Substitutions in a minibinder against a Nif11 domain-containing protein

The target was a Nif11 domain-containing protein from Halieaceae.

Target sequence: MVNTLLREIELRLDALFAQLAEGFDAPPAQRLRLEGLLEAAALLGIATQAELEAVLTERYCAAFSCSPAEDFGAQWQRLFPFPQIPAMQRRAPVVPSTSDDL

Starting binder sequence: GLKHYIIDEEEDYVIIGFRDRNGRLNAARVPKEIFDEYRDFFEPVENPEPDEFGGIQVRLKFEGASERERRRRERIVSLLILKYWYYLQ

Computed backbone of the complex, before any changes:
């Protein structure tokens, strides 16, 4: 039973990185749930922020054969699924719906 | 997926408009200081069709980039979208 939460975090990171490798964007629900698991691990004392970053680095390296810092720079954590989704109200379309490609 | 994006600038944010796997219009609202680190990855598309709200159609610049750099740029945009994606209501 030990580290079941960390194992789930690893599995979800692997799924996320597989989507990135295929060129797909992950939906917000996937990100939000992963952020929740990361928060829970920290709140329960299962892992520190540094340990969670190490897990993320390990899974990224497994998927892409390089570290996130090598790809995104020293502040790579700013691009990854940690809490920061802006609240936004519905409003007039940001992008026209008429961009029917061919 | 679509390889074109719509960039719309606000005072402190940049909106990246994109279509998801189902063709639905979505947006990511990225703090400008973060977007500025990657602004040079984008170039305007030919024959742009600006939205009615003034956005600019762009694509990723790949000229002169190695295959590794191209994939890195794709991952960066996907991560920006992942991090700052929000639902249109």
């Amino acid at each position: 039973m030990v580290n079941t939460l960390l194992r789930e975090i690893e599995l979800r990171l692997d799924a996320l990185f597989a989507q990135l490798a295929e060129g797909f964007d992950a939906p917000p629900a996937q990100r939000l749930r992963l952020e929740g698991l990361l928060e829970a691990a920290a709140l329960l004392g299962i892992a520190t922020q540094a340990e969670l970053e190490a897990v993320l680095t390990e899974r990224y390296c497994a998927a892409f054969s390089c570290s996130p810092a090598e790809d995104f720079g020293a502040q790579w954590q700013r691009l990854f699924p940690f809490p920061q989704i802006p609240a936004m109200q519905r409003r007039a379309p940001v992008v026209p719906s008429t961009s029917d490609d061919l | 997926g679509l390889k074109h994006y719509i960039i719309d600038e606000e005072e402190d944010y940049v909106i990246i408009g994109f279509r998801d796997r189902n063709g639905r219009l979505n947006a990511a609202r990225v703090p400008k200081e973060i977007f500025d680190e990657y602004r040079d990855f984008f170039e305007p598309v030919e024959n742009p069709e600006p939205d009615e709200f003034g956005g600019i159609q762009v694509r990723l610049k790949f000229e002169g980039a190695s295959e590794r750099e191209r994939r890195r740029r794709e991952r960066i945009v996907s991560l920006l979208i992942l991090k700052y994606w929000y639902y249109l209501q």

Every structure and outcome here came from a prediction model, not from an experiment.

The first mutant, I15D+R21V, was about as likely to bind, by the model, as the starting design, which remained the reference, the best design so far. The binder repositioned, but valine at its loop position 21 met target F24 as arginine had. Neither residue at position 15 held a contact with the target.

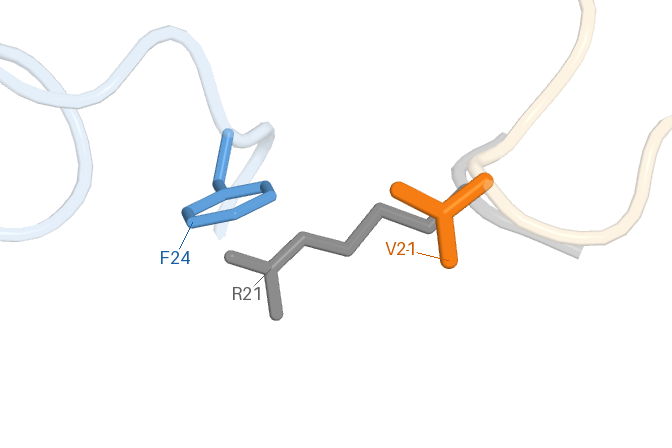
R21V, with the old side chain gray, the new one orange and target F24 blue. Here and below, any dashes link polar atoms that lie close in one sampled model; the description keeps to bonds found in a majority of the models.

F18R+N22S was predicted to be more likely to bind and became the reference. On the binder's second strand, F18 had only grazed target D25, whereas arginine formed a salt bridge with it in an adjusted pose. Position 22 made no lasting contact either way, so charge pairing was the plausible cause, though the substitutions were not separated.

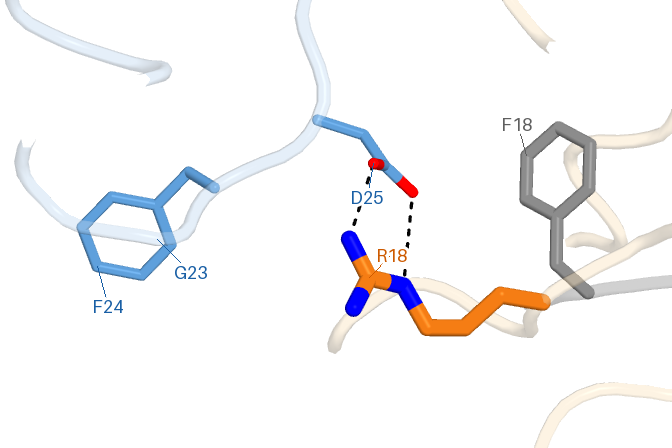
F18R beside target G23, F24 and D25.

W85R made binding less likely in the model. Near the binder's C-terminus, tryptophan had rested against target P28. Arginine kept that contact and added a hydrogen bond to the backbone of target A26 as the binder moved. A broad aromatic ring probably suited the proline better than a flexible, charged chain.

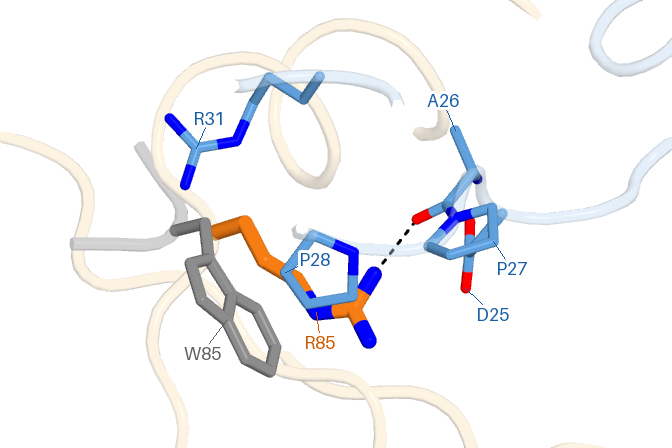
W85R with target D25, A26, P27, P28 and R31.

With G17I, the model rated binding far more likely, and this mutant became the reference. Neither glycine nor isoleucine at this second-strand position steadily touched the target. The binder settled differently, however, bringing its D20 against target F24 and into a hydrogen bond with the backbone of target D25. Replacing flexible glycine with a strand-favoring residue may have helped by firming up the sheet.

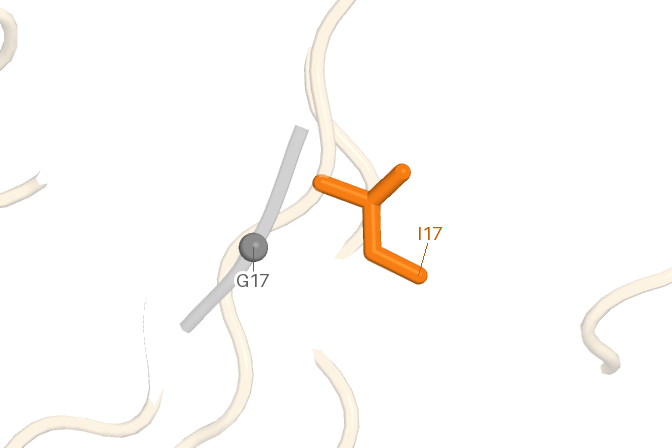
G17I, with no target residue near enough to draw.

R18K+R72Y came out less likely to bind in the prediction. Lysine preserved the salt bridge to target D25, and tyrosine, on the binder's second helix, preserved the packing and backbone hydrogen bond with target D71. The contacts did not explain the decline.

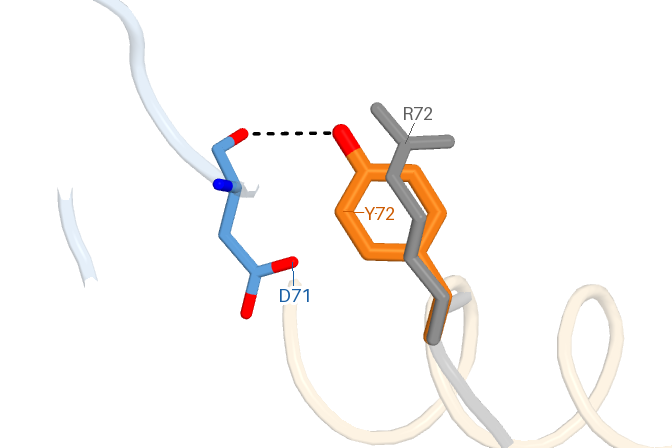
R72Y next to target D71.

S22Q+K83Y+W85Y was far less likely to bind, by the model. Binder Y83 reached target F80, P81, F82 and Q84, replacing lysine's contacts with target R78 and L79. Glutamine lost the contact that S22 had by then made with target F24, and Y85 retained only P28 of the target's D25 to P28 stretch. The binder also moved, and losses along that target loop may have outweighed the new packing.

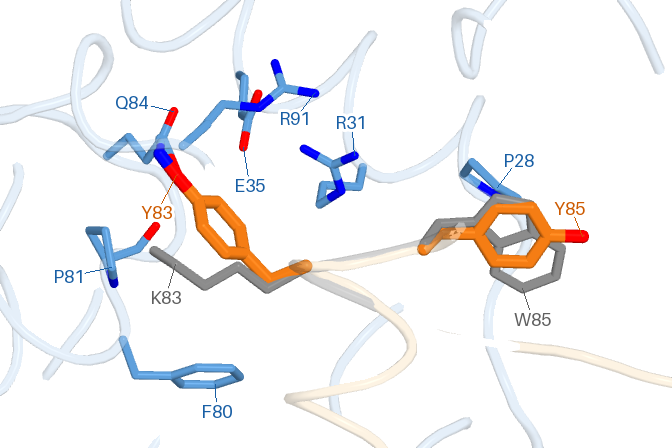
K83Y+W85Y with target residues including P28, F80, P81 and Q84.

For R18F+D20E, the predicted chance of binding fell sharply. Phenylalanine gave up the salt bridge to target D25. In the altered pose, the longer glutamate lost aspartate's packing and its hydrogen bond to the target backbone, yet stayed near the negative charge of D25. The pair apparently removed attractions while leaving a repulsion.

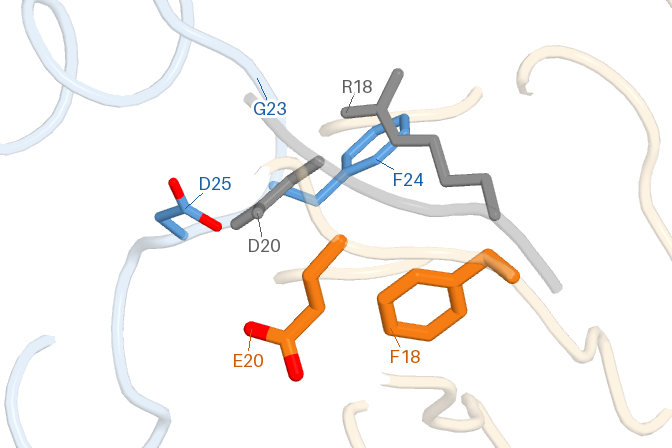
R18F+D20E facing target G23, F24 and D25.

The model judged R72K+L82Y less likely to bind. On the second helix, lysine still lay against target D71 but lost arginine's hydrogen bond to its backbone. Tyrosine kept leucine's contacts with target L16 and R31 and added A26 and P81. Either the missing bond or the bulkier ring could have been responsible.

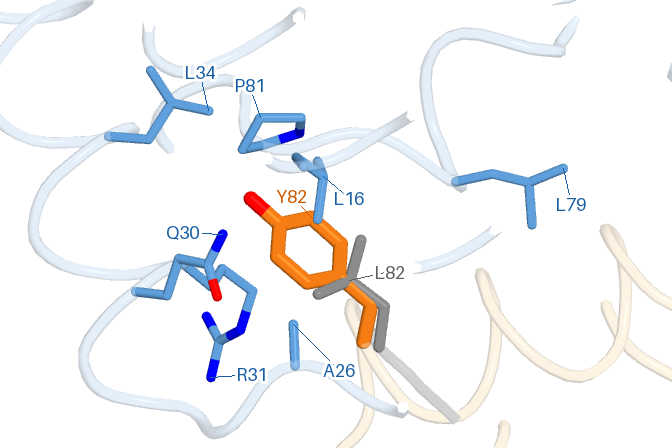
L82Y among target residues including L16, A26, R31 and P81.

R24T left the binder far less likely to bind, according to the model. Arginine on the third strand had only brushed target P27, and threonine made no stable contact. Yet the binder shifted, and its D20 lost hold of target F24 and D25, suggesting that R24 supported the arrangement at this target loop indirectly.

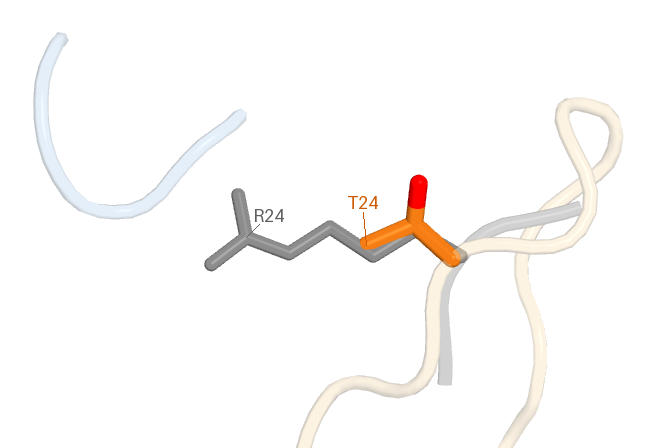
R24T, with no target residue in drawing range.

Binding was also predicted to be far less likely for R21T+I76M. Binder R21 had formed a salt bridge with target E22, hydrogen-bonded to the E22 and G23 backbones and leaned on F24; threonine merely skimmed F24. Position 76 exchanged target F72 for target L79 as the pose changed. Losing R21 had been tolerated in the first mutant, so any cost here probably reflected the contacts it had since acquired.

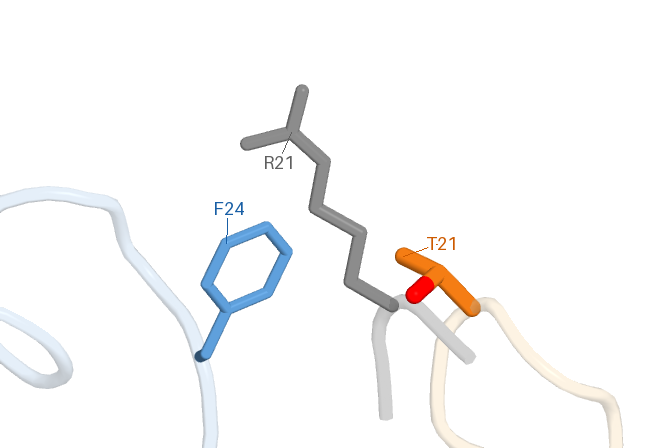
R21T near target F24.

D20H+R24V greatly lowered the computed likelihood of binding. Histidine scarcely reached target D25, losing aspartate's hydrogen bond to its backbone, and valine lacked even arginine's faint contact with target P27. The binder moved, and its R21 lost its bonds to target E22 and G23, so the disruption extended beyond the substituted positions.

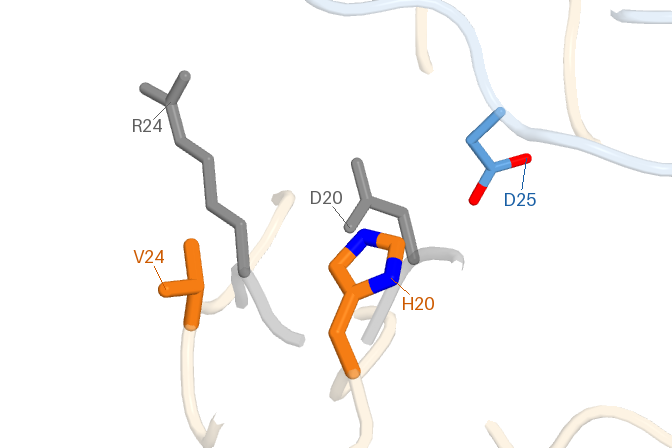
D20H+R24V with target D25.

S22W+L79I was modelled as far less likely to bind. Tryptophan did not keep serine's contact with target F24, perhaps because it was too large for that spot. On the second helix, isoleucine retained target F72 and F80 but traded Y60 for L20. In the resulting pose, binder D20 again came away from the target loop.

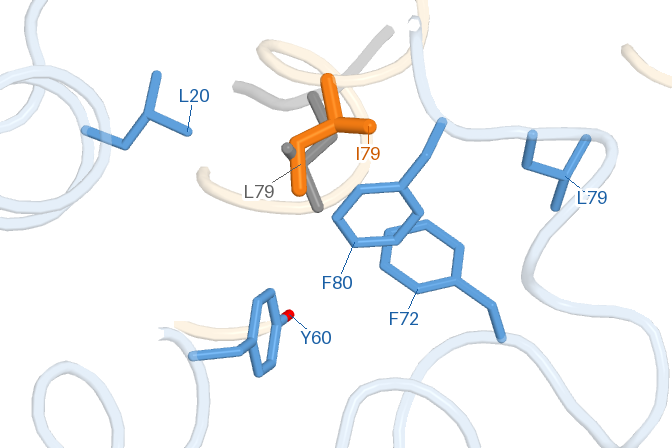
Binder L79I among target L20, Y60, F72, L79 and F80.

With R18M+I34E+R75L, binding became far less likely in the model. Methionine lost the salt bridge to target D25, and leucine lost the one to target D71, although it nestled against target L20, F64 and F72. Position 34, on the first helix, remained at the fringe of target R78. The binder repositioned, and the added hydrophobic contact seemed a poor exchange for the charge pairs.

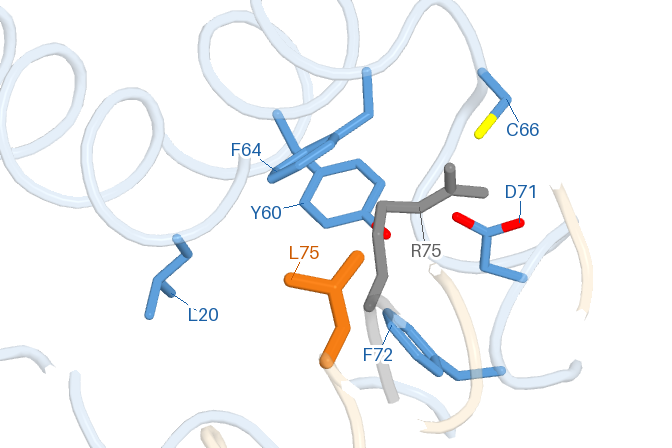
R75L with target residues including L20, F64, D71 and F72.

L82E was far less likely to bind, by the model. The binder's backbone hydrogen bond to target R31 survived, but leucine's packing against target L16 and R31 did not. Glutamate instead bonded to the backbone of target A26 and lay beside the acidic D25. Lost hydrophobic contact and charge repulsion probably both contributed.

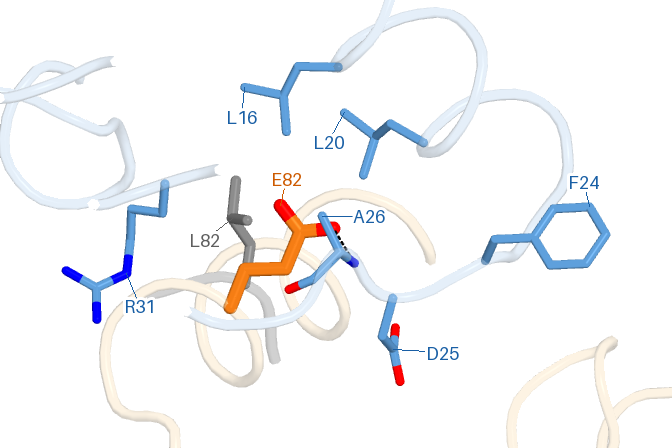
L82E with target L16, L20, F24, D25, A26 and R31.

The prediction for R24Y was a much lower chance of binding. Tyrosine found no lasting partner in place of arginine's light touch on target P27. The binder shifted, and its D20 and R21 lost hydrogen bonds to the target loop's backbone. An aromatic ring thus failed as threonine had, hinting that arginine's reach or charge mattered.

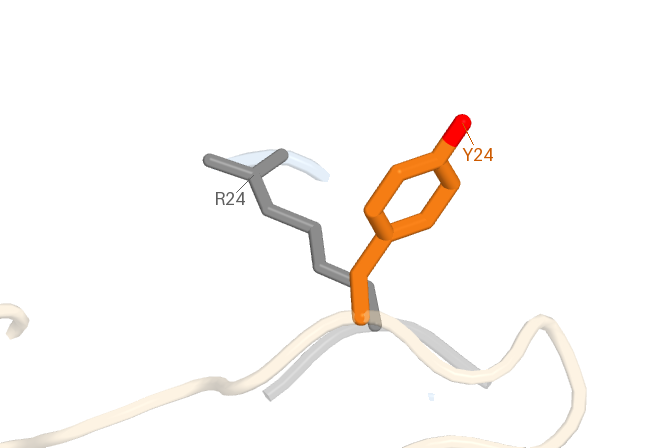
R24Y, with no target residue close enough to show.

E37D+L79F+I81E emerged from the model far less likely to bind. Phenylalanine spread further than leucine over the target's hydrophobic surface, reaching F17, L20 and P81. However, the shorter D37 lost the first helix's salt bridge to target R78, and E81 replaced isoleucine's packing against target D25 with a like charge. The pose changed too, and these losses could have masked any benefit from the ring.

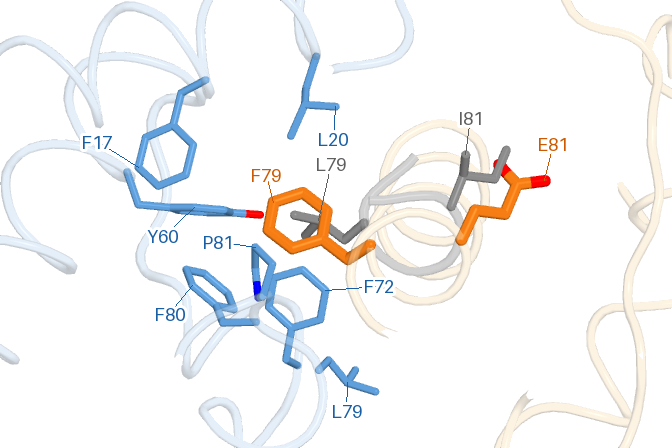
L79F+I81E with target residues including F17, L20, F72 and F80.

I15L+L79F+K83R raised the predicted likelihood of binding and became the reference. Binder F79 kept leucine's contacts with target Y60, F72 and F80 and added F17, L20, F64 and P81. Arginine retained lysine's hydrogen bond to the backbone of target R78 and reached that of F80 too, while position 15 stayed out of the interface. Fuller packing of this aromatic-rich patch and the added bond were both plausible causes, but neither was tested alone.

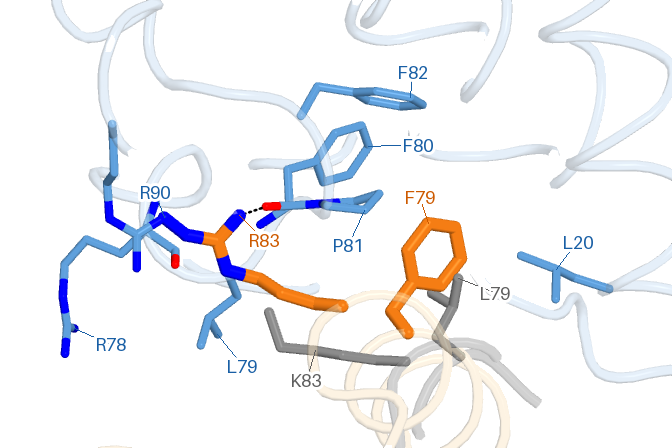
L79F+K83R with target residues including L20, R78, F80 and P81.

D20Q made binding far less likely, by the model. Glutamine removed the like charge beside target D25 and still touched that residue, but lost the hydrogen bond to its backbone and the contact with target F24. Binder R21 and S22 also lost contacts as the pose changed. Aspartate's short reach and bonding geometry apparently mattered more than the repulsion, consistent with the mutants carrying glutamate or histidine there.

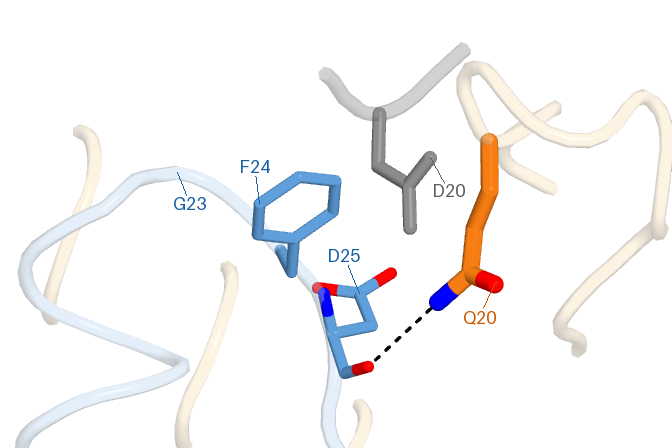
D20Q beside target G23, F24 and D25.

The best design overall carried I15L+G17I+F18R+N22S+L79F+K83R. Its interface was predicted with confidence, and the model rated it far more likely to bind than the start.

Its sequence: GLKHYIIDEEEDYVLIIRRDRSGRLNAARVPKEIFDEYRDFFEPVENPEPDEFGGIQVRLKFEGASERERRRRERIVSFLILRYWYYLQ

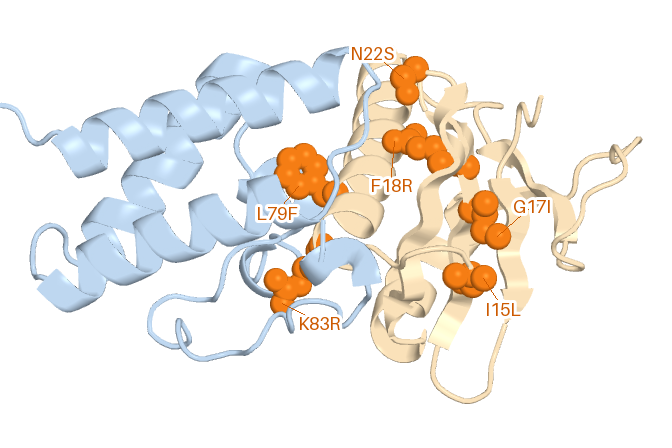
The final complex, with the target pale blue, the binder pale orange and side chains that differ from the start as orange spheres.

The predictions favored a binder that held two parts of this target. Along the target's E22 to P28 stretch, they favored binder R18 to pair with D25, D20 and R21 to bond to the backbone, a small S22 against F24, and W85 against the prolines. Binder I17 and R24 mattered greatly despite little or no direct contact when tested, probably by supporting that arrangement.

On the target's hydrophobic patch, the predictions favored nonpolar side chains from the second helix: I76, F79 and L82. Around these, they favored binder R83 and R72 for hydrogen bonds to the target backbone, and R75 and E37 for salt bridges to target D71 and R78, though many of these preferences rested on combined substitutions. The changes to avoid, by the model, were acids at binder positions 81 and 82 near target D25, replacement of binder D20, R24 or W85, and extra packing gained at the expense of the hold on the target loop.